# Designing a nanobody against ribosomal protein bS20

The target was bS20, a protein of the small ribosomal subunit, from the bacterium Holospora.

Target sequence: MPYHISAKKRLRRDARVRQQNHSNLHRLRTFLKKTRQVLSASSDVVDLNEAQKEVRLTQSIIAKSAAKKIIHPRSAARRISRLMKKLNAIAS

Starting nanobody (VHH) sequence: DVQLVESGGGLVQPGGSLRLSCAASESIAGMNMLAWYRQGPGEQRELVAVIYISGAANYADSVKGRFTISRDNAKNMVYLLMSNLRPEDTAVYYCNRLDEEPWGQGTQVTVSS

Folding the sequences together gives this model.
Amino acid sequence: MPYHISAKKRLRRDARVRQQNHSNLHRLRTFLKKTRQVLSASSDVVDLNEAQKEVRLTQSIIAKSAAKKIIHPRSAARRISRLMKKLNAIAS
Amino acid sequence: DVQLVESGGGLVQPGGSLRLSCAASESIAGMNMLAWYRQGPGEQRELVAVIYISGAANYADSVKGRFTISRDNAKNMVYLLMSNLRPEDTAVYYCNRLDEEPWGQGTQVTVSS
Repeated sequence: MPYHISAKKRLRRDARVRQQNHSNLHRLRTFLKKTRQVLSASSDVVDLNEAQKEVRLTQSIIAKSAAKKIIHPRSAARRISRLMKKLNAIAS
Repeated sequence: DVQLVESGGGLVQPGGSLRLSCAASESIAGMNMLAWYRQGPGEQRELVAVIYISGAANYADSVKGRFTISRDNAKNMVYLLMSNLRPEDTAVYYCNRLDEEPWGQGTQVTVSS
């Protein structure tokens, strides 16, 4: 039973996880920015089906980010709700 | 950051044609929603055309039937073929990945007799 993971091994593992989380957070932020731009600036021109595809991709990334503990589940639920509100307003 | 550099603008007479070019610093093959915008004197920047990764495109009502957006993934180029130009098409034209900073310098199109 590994009681005593060395401090050096734990530090290396923690650094790798922190780097992965930073990269995942960057990816999430990029998708969120793109989706807001698609929904806001392009409602008169951009095809609704393409906007829906973008929202669905972002929903999946938000859900995965919450499952990986990159963002809080309440934050994930709030973000998804806002995205669906904007999409429904454009679709109506 | 992907840099998009616009070119091909100029002075044309009404009814004329012009092709704008947009050179990308990275491969565009995986990029969805490449777009042309324009900004006329004293106006806000407006989306005039968007092209998707599938090759399908959409246009603002003011340019439908006169403008054609296209992409050449092998050359990392996006084009805007403008036909039957009107004085109200006078603007600085910008290529962009859909409202993303930074914007390029744009290319001036002037339609005047």

The site on the target comprised helical residues (Phe31, Lys34, Thr35, Gln37, Val38, Glu50, Glu54 and Thr58) and an intervening loop (Ala41, Ser42, Asp44, Val45, Val46 and Asp47). Numbering is sequential along each chain and follows no antibody scheme.

All structures, and all gains and losses in binding, were computational estimates rather than measurements. Each step applied mutations to the best nanobody so far, called the working design. The starting design had no reliably modelled position on the target.

## Step 1

Following Val50→Thr/Tyr52→Ser/Tyr59→Lys, the nanobody was predicted to bind more weakly than the starting design. These CDR2 mutations exchanged aromatic and aliphatic surface for polar groups. Neither design could be placed reliably on the target, so contacts could not explain the decline. The starting design was kept.

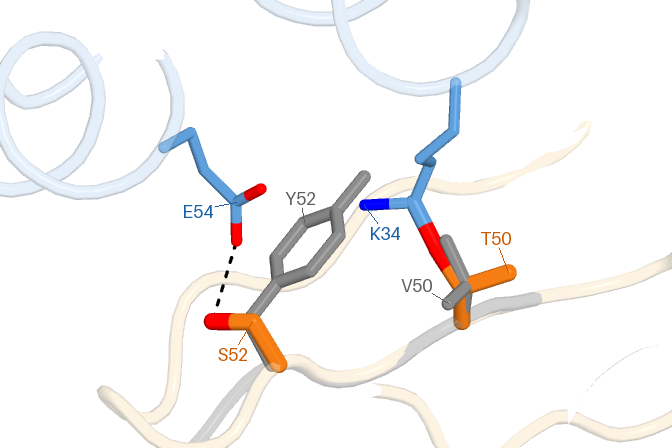
Tyr52→Ser/Val50→Thr with target Lys34 and Glu54, showing old side chains in gray, new ones in orange and target residues in blue. In every panel, a dashed line is a polar contact in that particular model; the text counts only contacts that most of the models share.

## Step 2

The predicted effect of Tyr59→Asp/Leu98→Gln/Glu100→Asp on affinity was detrimental. An acid replaced a ring in CDR2, while CDR3 lost a hydrophobic side chain and had an acidic one shortened. The binding mode remained uncertain, and the mutations were dropped.

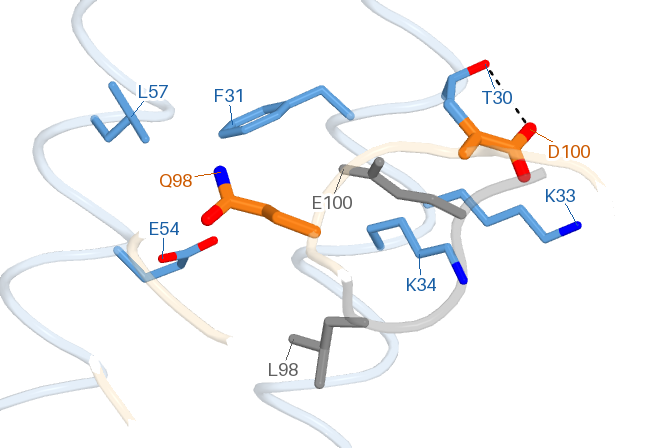
Leu98→Gln/Glu100→Asp with target Phe31, Lys33, Lys34 and Glu54.

## Step 3

The variant Tyr52→Phe/Arg97→Thr was modelled as a likely looser binder than the working design, and was discarded. It removed a hydroxyl from CDR2 and a positive charge from CDR3, but no dependable complex showed whether either mattered.

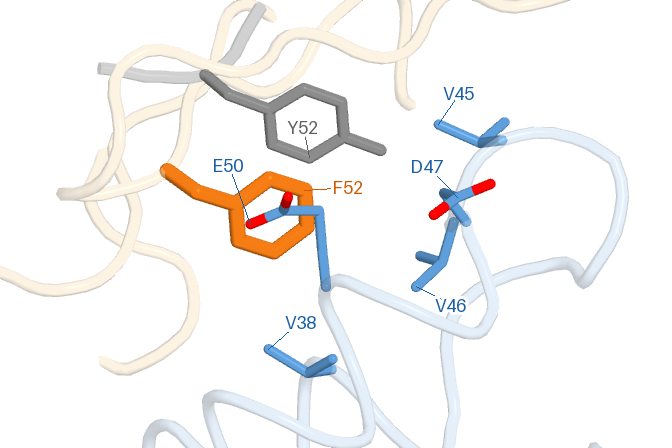
Tyr52→Phe with target Val38, Val45, Val46, Asp47 and Glu50.

## Step 4

Next evaluated was Tyr52→His/Asp99→Gln/Glu100→Thr, and the result was a looser predicted binder than the working design. Neutralizing these CDR3 acids alongside a smaller CDR2 ring produced no well-defined interface, and the set was rejected.

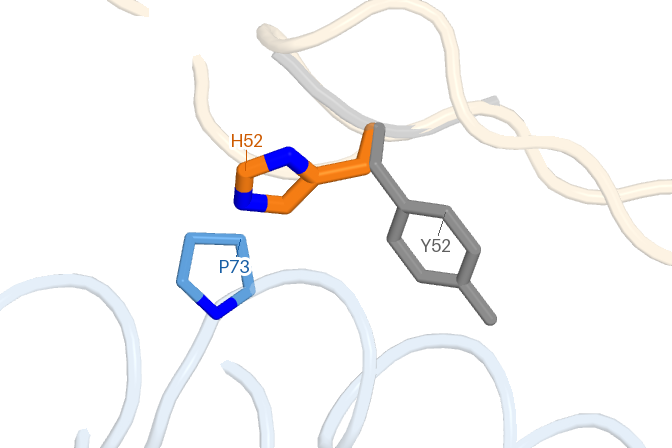
Tyr52→His with target Pro73.

## Step 5

Taken as a set, Tyr52→Arg/Arg97→Tyr/Leu98→Trp/Asp99→Lys appeared to disfavor binding in the prediction. It added net positive charge and put bulky rings into CDR3, again without a credible placement to interpret. The working design stayed as it was.

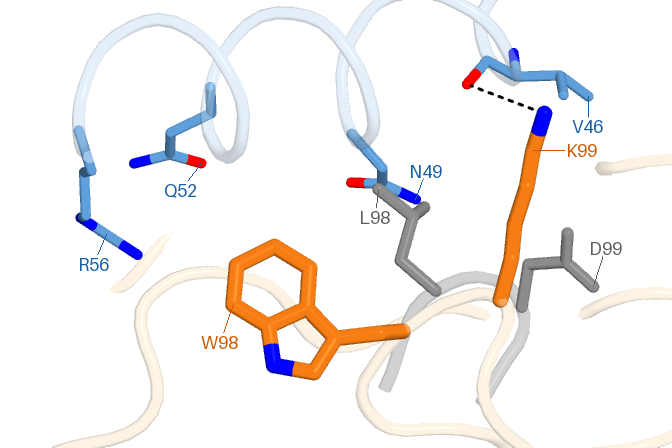
Leu98→Trp/Asp99→Lys with target Val46, Asn49, Gln52 and Arg56.

## Step 6

After Asn58→Gly/Tyr59→Ser/Arg97→Ser, the nanobody was expected to bind more weakly. Each mutation trimmed a side chain in CDR2 or CDR3. The complex was still undefined, leaving the cause unknown, and the starting design remained in place.

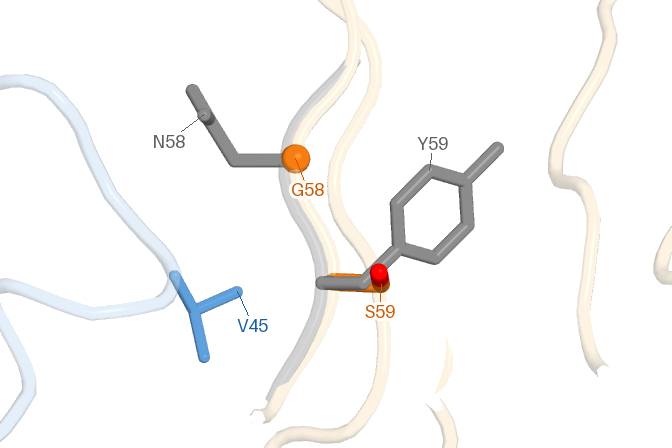
Asn58→Gly/Tyr59→Ser with target Val45.

## Step 7

The computed effect of Tyr59→Phe/Asp99→Ser/Glu100→Val on affinity was beneficial. The nanobody now took up a well-defined position. In CDR3, Ser99 rested against target Gln37 and Val100 against target Lys34, while Phe59 in CDR2 only grazed target Asp44 and Val45.

Glutamine and lysine have hydrocarbon stems beneath their polar tips, which small uncharged partners may have suited, although no single mutation could be credited. This variant became the working design.

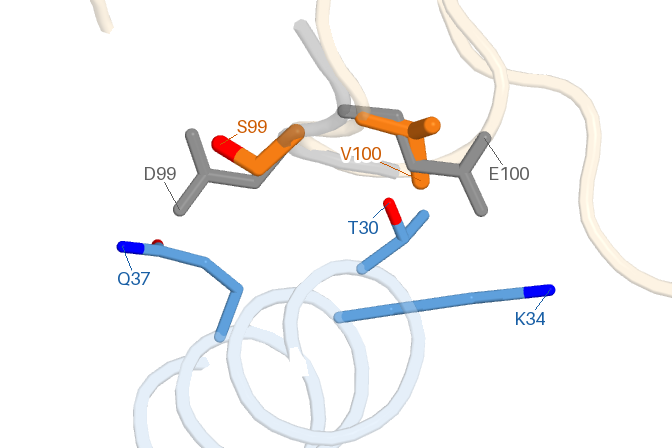
Asp99→Ser/Glu100→Val with target Thr30, Lys34 and Gln37.

## Step 8

The variant Asn58→Ile/Phe59→Leu was modelled as far looser than the working design, and was dropped. Binder Asn58 had lain against target Val45, with Phe59 at the edge of the same target loop. The mutant lost its defined placement, suggesting that a neighboring valine was not reason enough to make these CDR2 positions aliphatic.

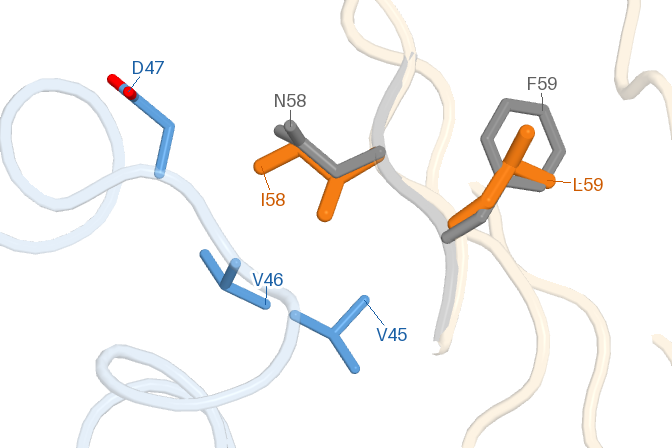
Asn58→Ile/Phe59→Leu with target Val45, Val46 and Asp47.

## Step 9

Under evaluation here was Asn58→Leu/Ser99→Leu/Glu101→Asp, which gave a much looser predicted binder. Previously, binder Asn58 had met target Val45, Ser99 had met target Gln37, and Glu101 had formed a salt bridge with target Lys33. No reliable complex remained. The leucines may have fitted poorly, or the shorter acid may have fallen short of the lysine. None was kept.

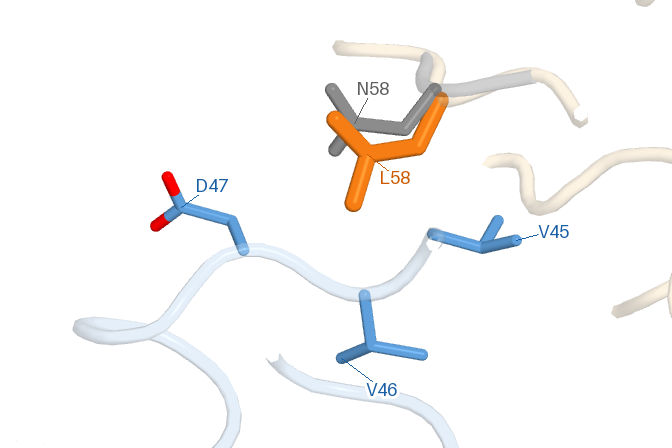
Asn58→Leu with target Val45, Val46 and Asp47.

## Step 10

Taken together, Asn58→Arg/Arg97→Met/Leu98→Val appeared to disfavor modelled binding strongly. Binder Leu98 had nestled against target Lys34, Val38 and Val46, Arg97 had brushed target Lys34, and Asn58 had touched target Val45. The variant could not be positioned with confidence and was rejected. Valine may have covered the hydrophobic patch less well, or arginine may have crowded the target loop.

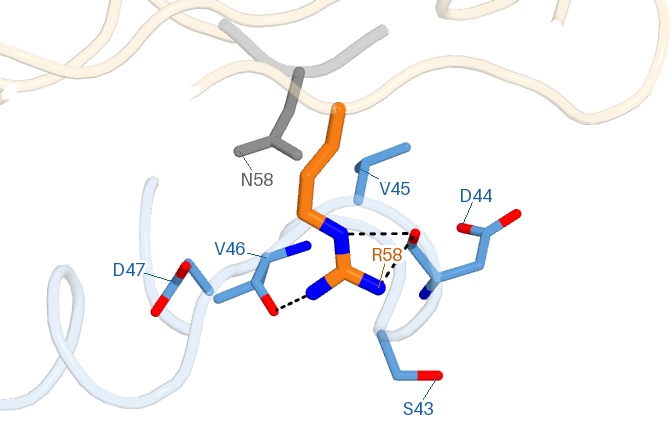
Asn58→Arg with target Asp44, Val45, Val46 and Asp47.

## Step 11

Following Asn32→Arg/Leu98→Ile, the nanobody was predicted to bind more strongly. In CDR1, Asn32 had hydrogen-bonded to target Glu50. Arg32 formed salt bridges with target Glu50 and Glu54, hydrogen-bonded to the Glu50 backbone and leaned on target Lys53. A long cationic side chain plausibly suited this acidic helix face.

In CDR3, Ile98 kept the contact with target Val38 but exchanged Lys34 and Val46 for Gln37, while binder Val50 picked up target Val46. Both mutations were carried forward, their separate effects unknown.

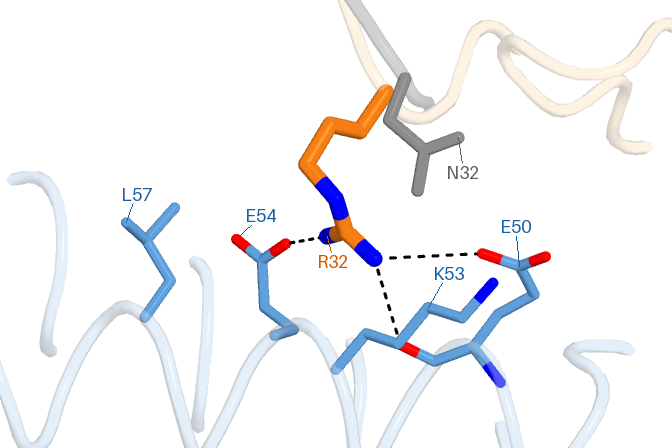
Asn32→Arg with target Glu50, Lys53, Glu54 and Leu57.

## Step 12

The expected effect of Tyr52→Asn/Arg97→Lys/Glu101→Asp on affinity was severely detrimental. Binder Tyr52 had lain against target Asp47 and Glu50 and hydrogen-bonded to the Asp47 backbone. Binder Arg97 and Glu101 had only skimmed target Lys34 and Lys33, respectively. The variant had no trustworthy binding mode and was dropped. Losing the tyrosine's surface and reach was a plausible cause, though not one tested alone.

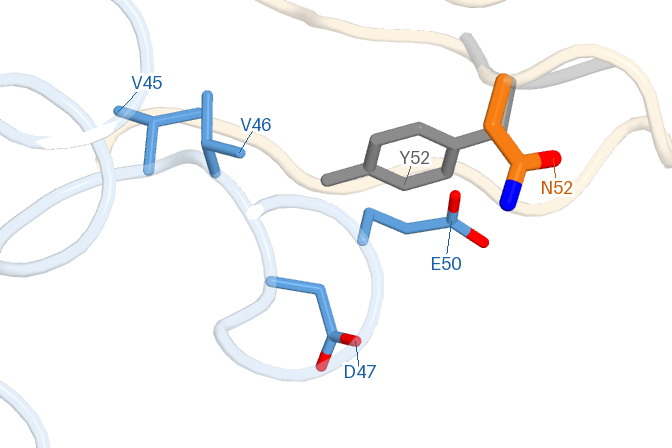
Tyr52→Asn with target Val45, Val46, Asp47 and Glu50.

## Step 13

The variant Arg32→Asn/Val100→Glu was computed to be far looser than the working design. Binder Asn32 retained only hydrogen bonding to target Glu50, giving up the salt bridges. Binder Glu100 found no stable partner where valine had touched target Lys34, although Ser99 now met that lysine. The lost charge pairing probably contributed, and the working design was unchanged.

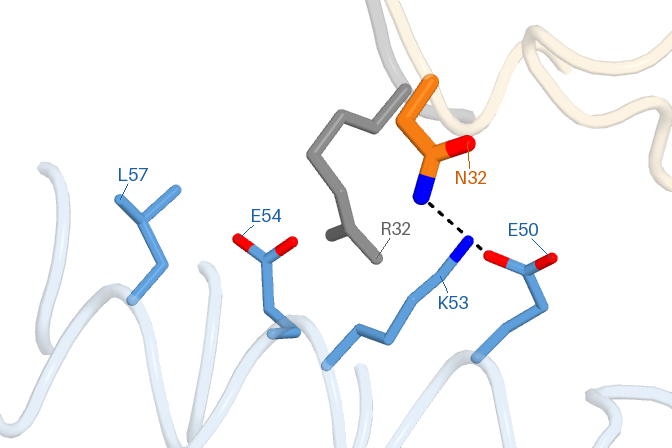
Arg32→Asn with target Glu50, Lys53, Glu54 and Leu57.

## Step 14

This step evaluated Met33→Phe/Ile53→Leu/Phe59→Tyr/Val100→Glu, and the resulting nanobody was predicted to bind far more tightly. Its position on the target shifted. In CDR1, Met33 had contacted target Val38, Val46 and Glu50, whereas Phe33 sat against Lys34, Val38 and Glu54. Its broad ring may have fitted better between the valine and the stems of the charged residues.

Binder Arg32 left target Glu50 and Lys53 but kept its salt bridge to Glu54. It now lay against target Phe31 and hydrogen-bonded to that residue's backbone and to Thr35. In CDR2, Leu53 made no lasting contact, like the isoleucine before it, and the restored Tyr59 stayed at the edge of the target loop.

Binder Glu100 replaced valine's packing against target Lys34 with a salt bridge. The same mutation had found no partner in step 13, so its value apparently depended on its surroundings. The whole set entered the working design.

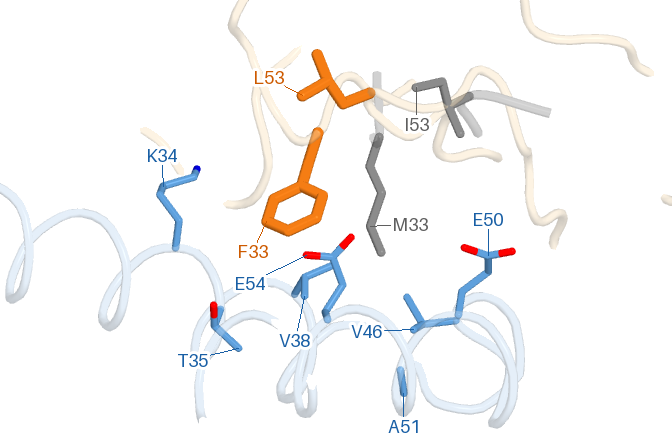
Met33→Phe/Ile53→Leu with target Lys34, Thr35, Val38, Val46, Glu50 and Glu54.

## Step 15

As a group, Arg32→Ile/Tyr52→Leu/Ala56→Asn/Asn58→Arg appeared to weaken predicted binding greatly. Binder Asn58 had rested on target Val45 and Val46 while hydrogen-bonding to the backbone and side chain of Asp47. Binder Tyr52 had pressed against target Glu50, which Ala56 just reached. Isoleucine could not reproduce the polar bonds of Arg32, so the set probably disturbed the hold on both helices and loop. No reliable complex emerged, and the variant was rejected.

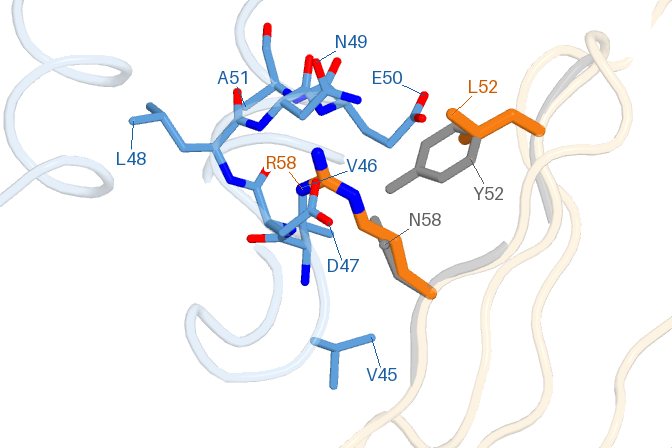
Asn58→Arg/Tyr52→Leu with target Val45, Val46, Asp47 and Glu50.

## Step 16

Following Ile98→Val/Ser99→Val, the nanobody was expected to bind much more weakly. Binder Ile98 had sat against target Gln37, with Ser99 in light contact, and the variant lost its defined placement. Shortening one CDR3 side chain while branching the next may have spoiled the fit, but such modest contacts did not fully explain the large decline. Neither mutation was kept.

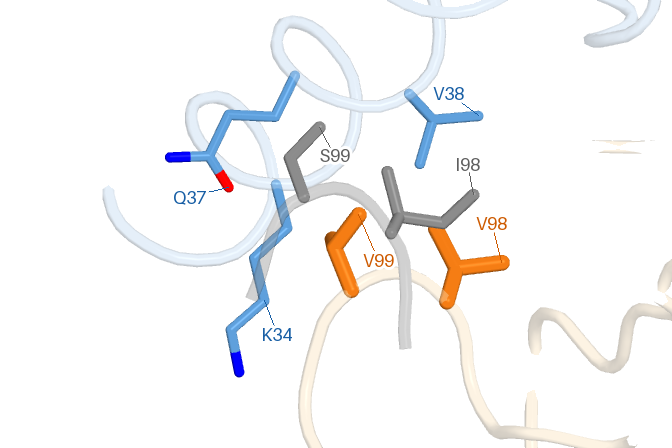
Ile98→Val/Ser99→Val with target Lys34, Gln37 and Val38.

## The final design

The best design came from step 14. It had a confidently modelled interface and was predicted to bind far better than the start. Its net mutations were Asn32→Arg/Met33→Phe/Ile53→Leu/Leu98→Ile/Asp99→Ser, since Tyr59 and Glu100 had both been restored.

Final sequence: DVQLVESGGGLVQPGGSLRLSCAASESIAGMRFLAWYRQGPGEQRELVAVIYLSGAANYADSVKGRFTISRDNAKNMVYLLMSNLRPEDTAVYYCNRISEEPWGQGTQVTVSS

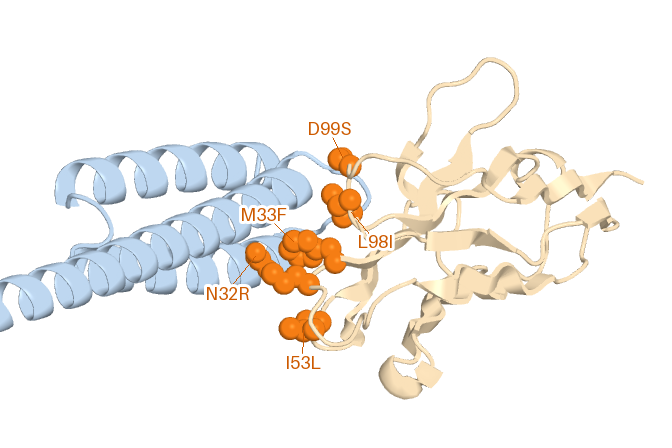
The final complex, with the target in pale blue, the nanobody in pale orange and side chains differing from the start as orange spheres.

## What this target wanted from a binder

On the target's helices, the predictions favored a long cation at binder position 32, reaching target Glu54, Thr35 and Phe31, beside an aromatic ring at 33 over target Val38. In CDR3, they favored isoleucine at 98 against target Gln37, a small serine at 99 and, in the final arrangement, glutamate at 100 paired with target Lys34. The backbone of binder Arg97 also bonded to that lysine.

Around the target's loop, they favored a compact amide at binder position 58 for target Val45, Val46 and Asp47, and tyrosine at 52 against target Glu50. Framework Leu47 added packing on target Val45, while framework Asp61 lay near target Asp44, a possible repulsion that went untested.

The predictions argued against replacing binder Tyr52, Asn58 or Arg97, removing Arg32, shortening position 98 to valine, or placing leucine or valine at 99. Every step combined mutations, so these preferences were inferred from sets rather than isolated changes.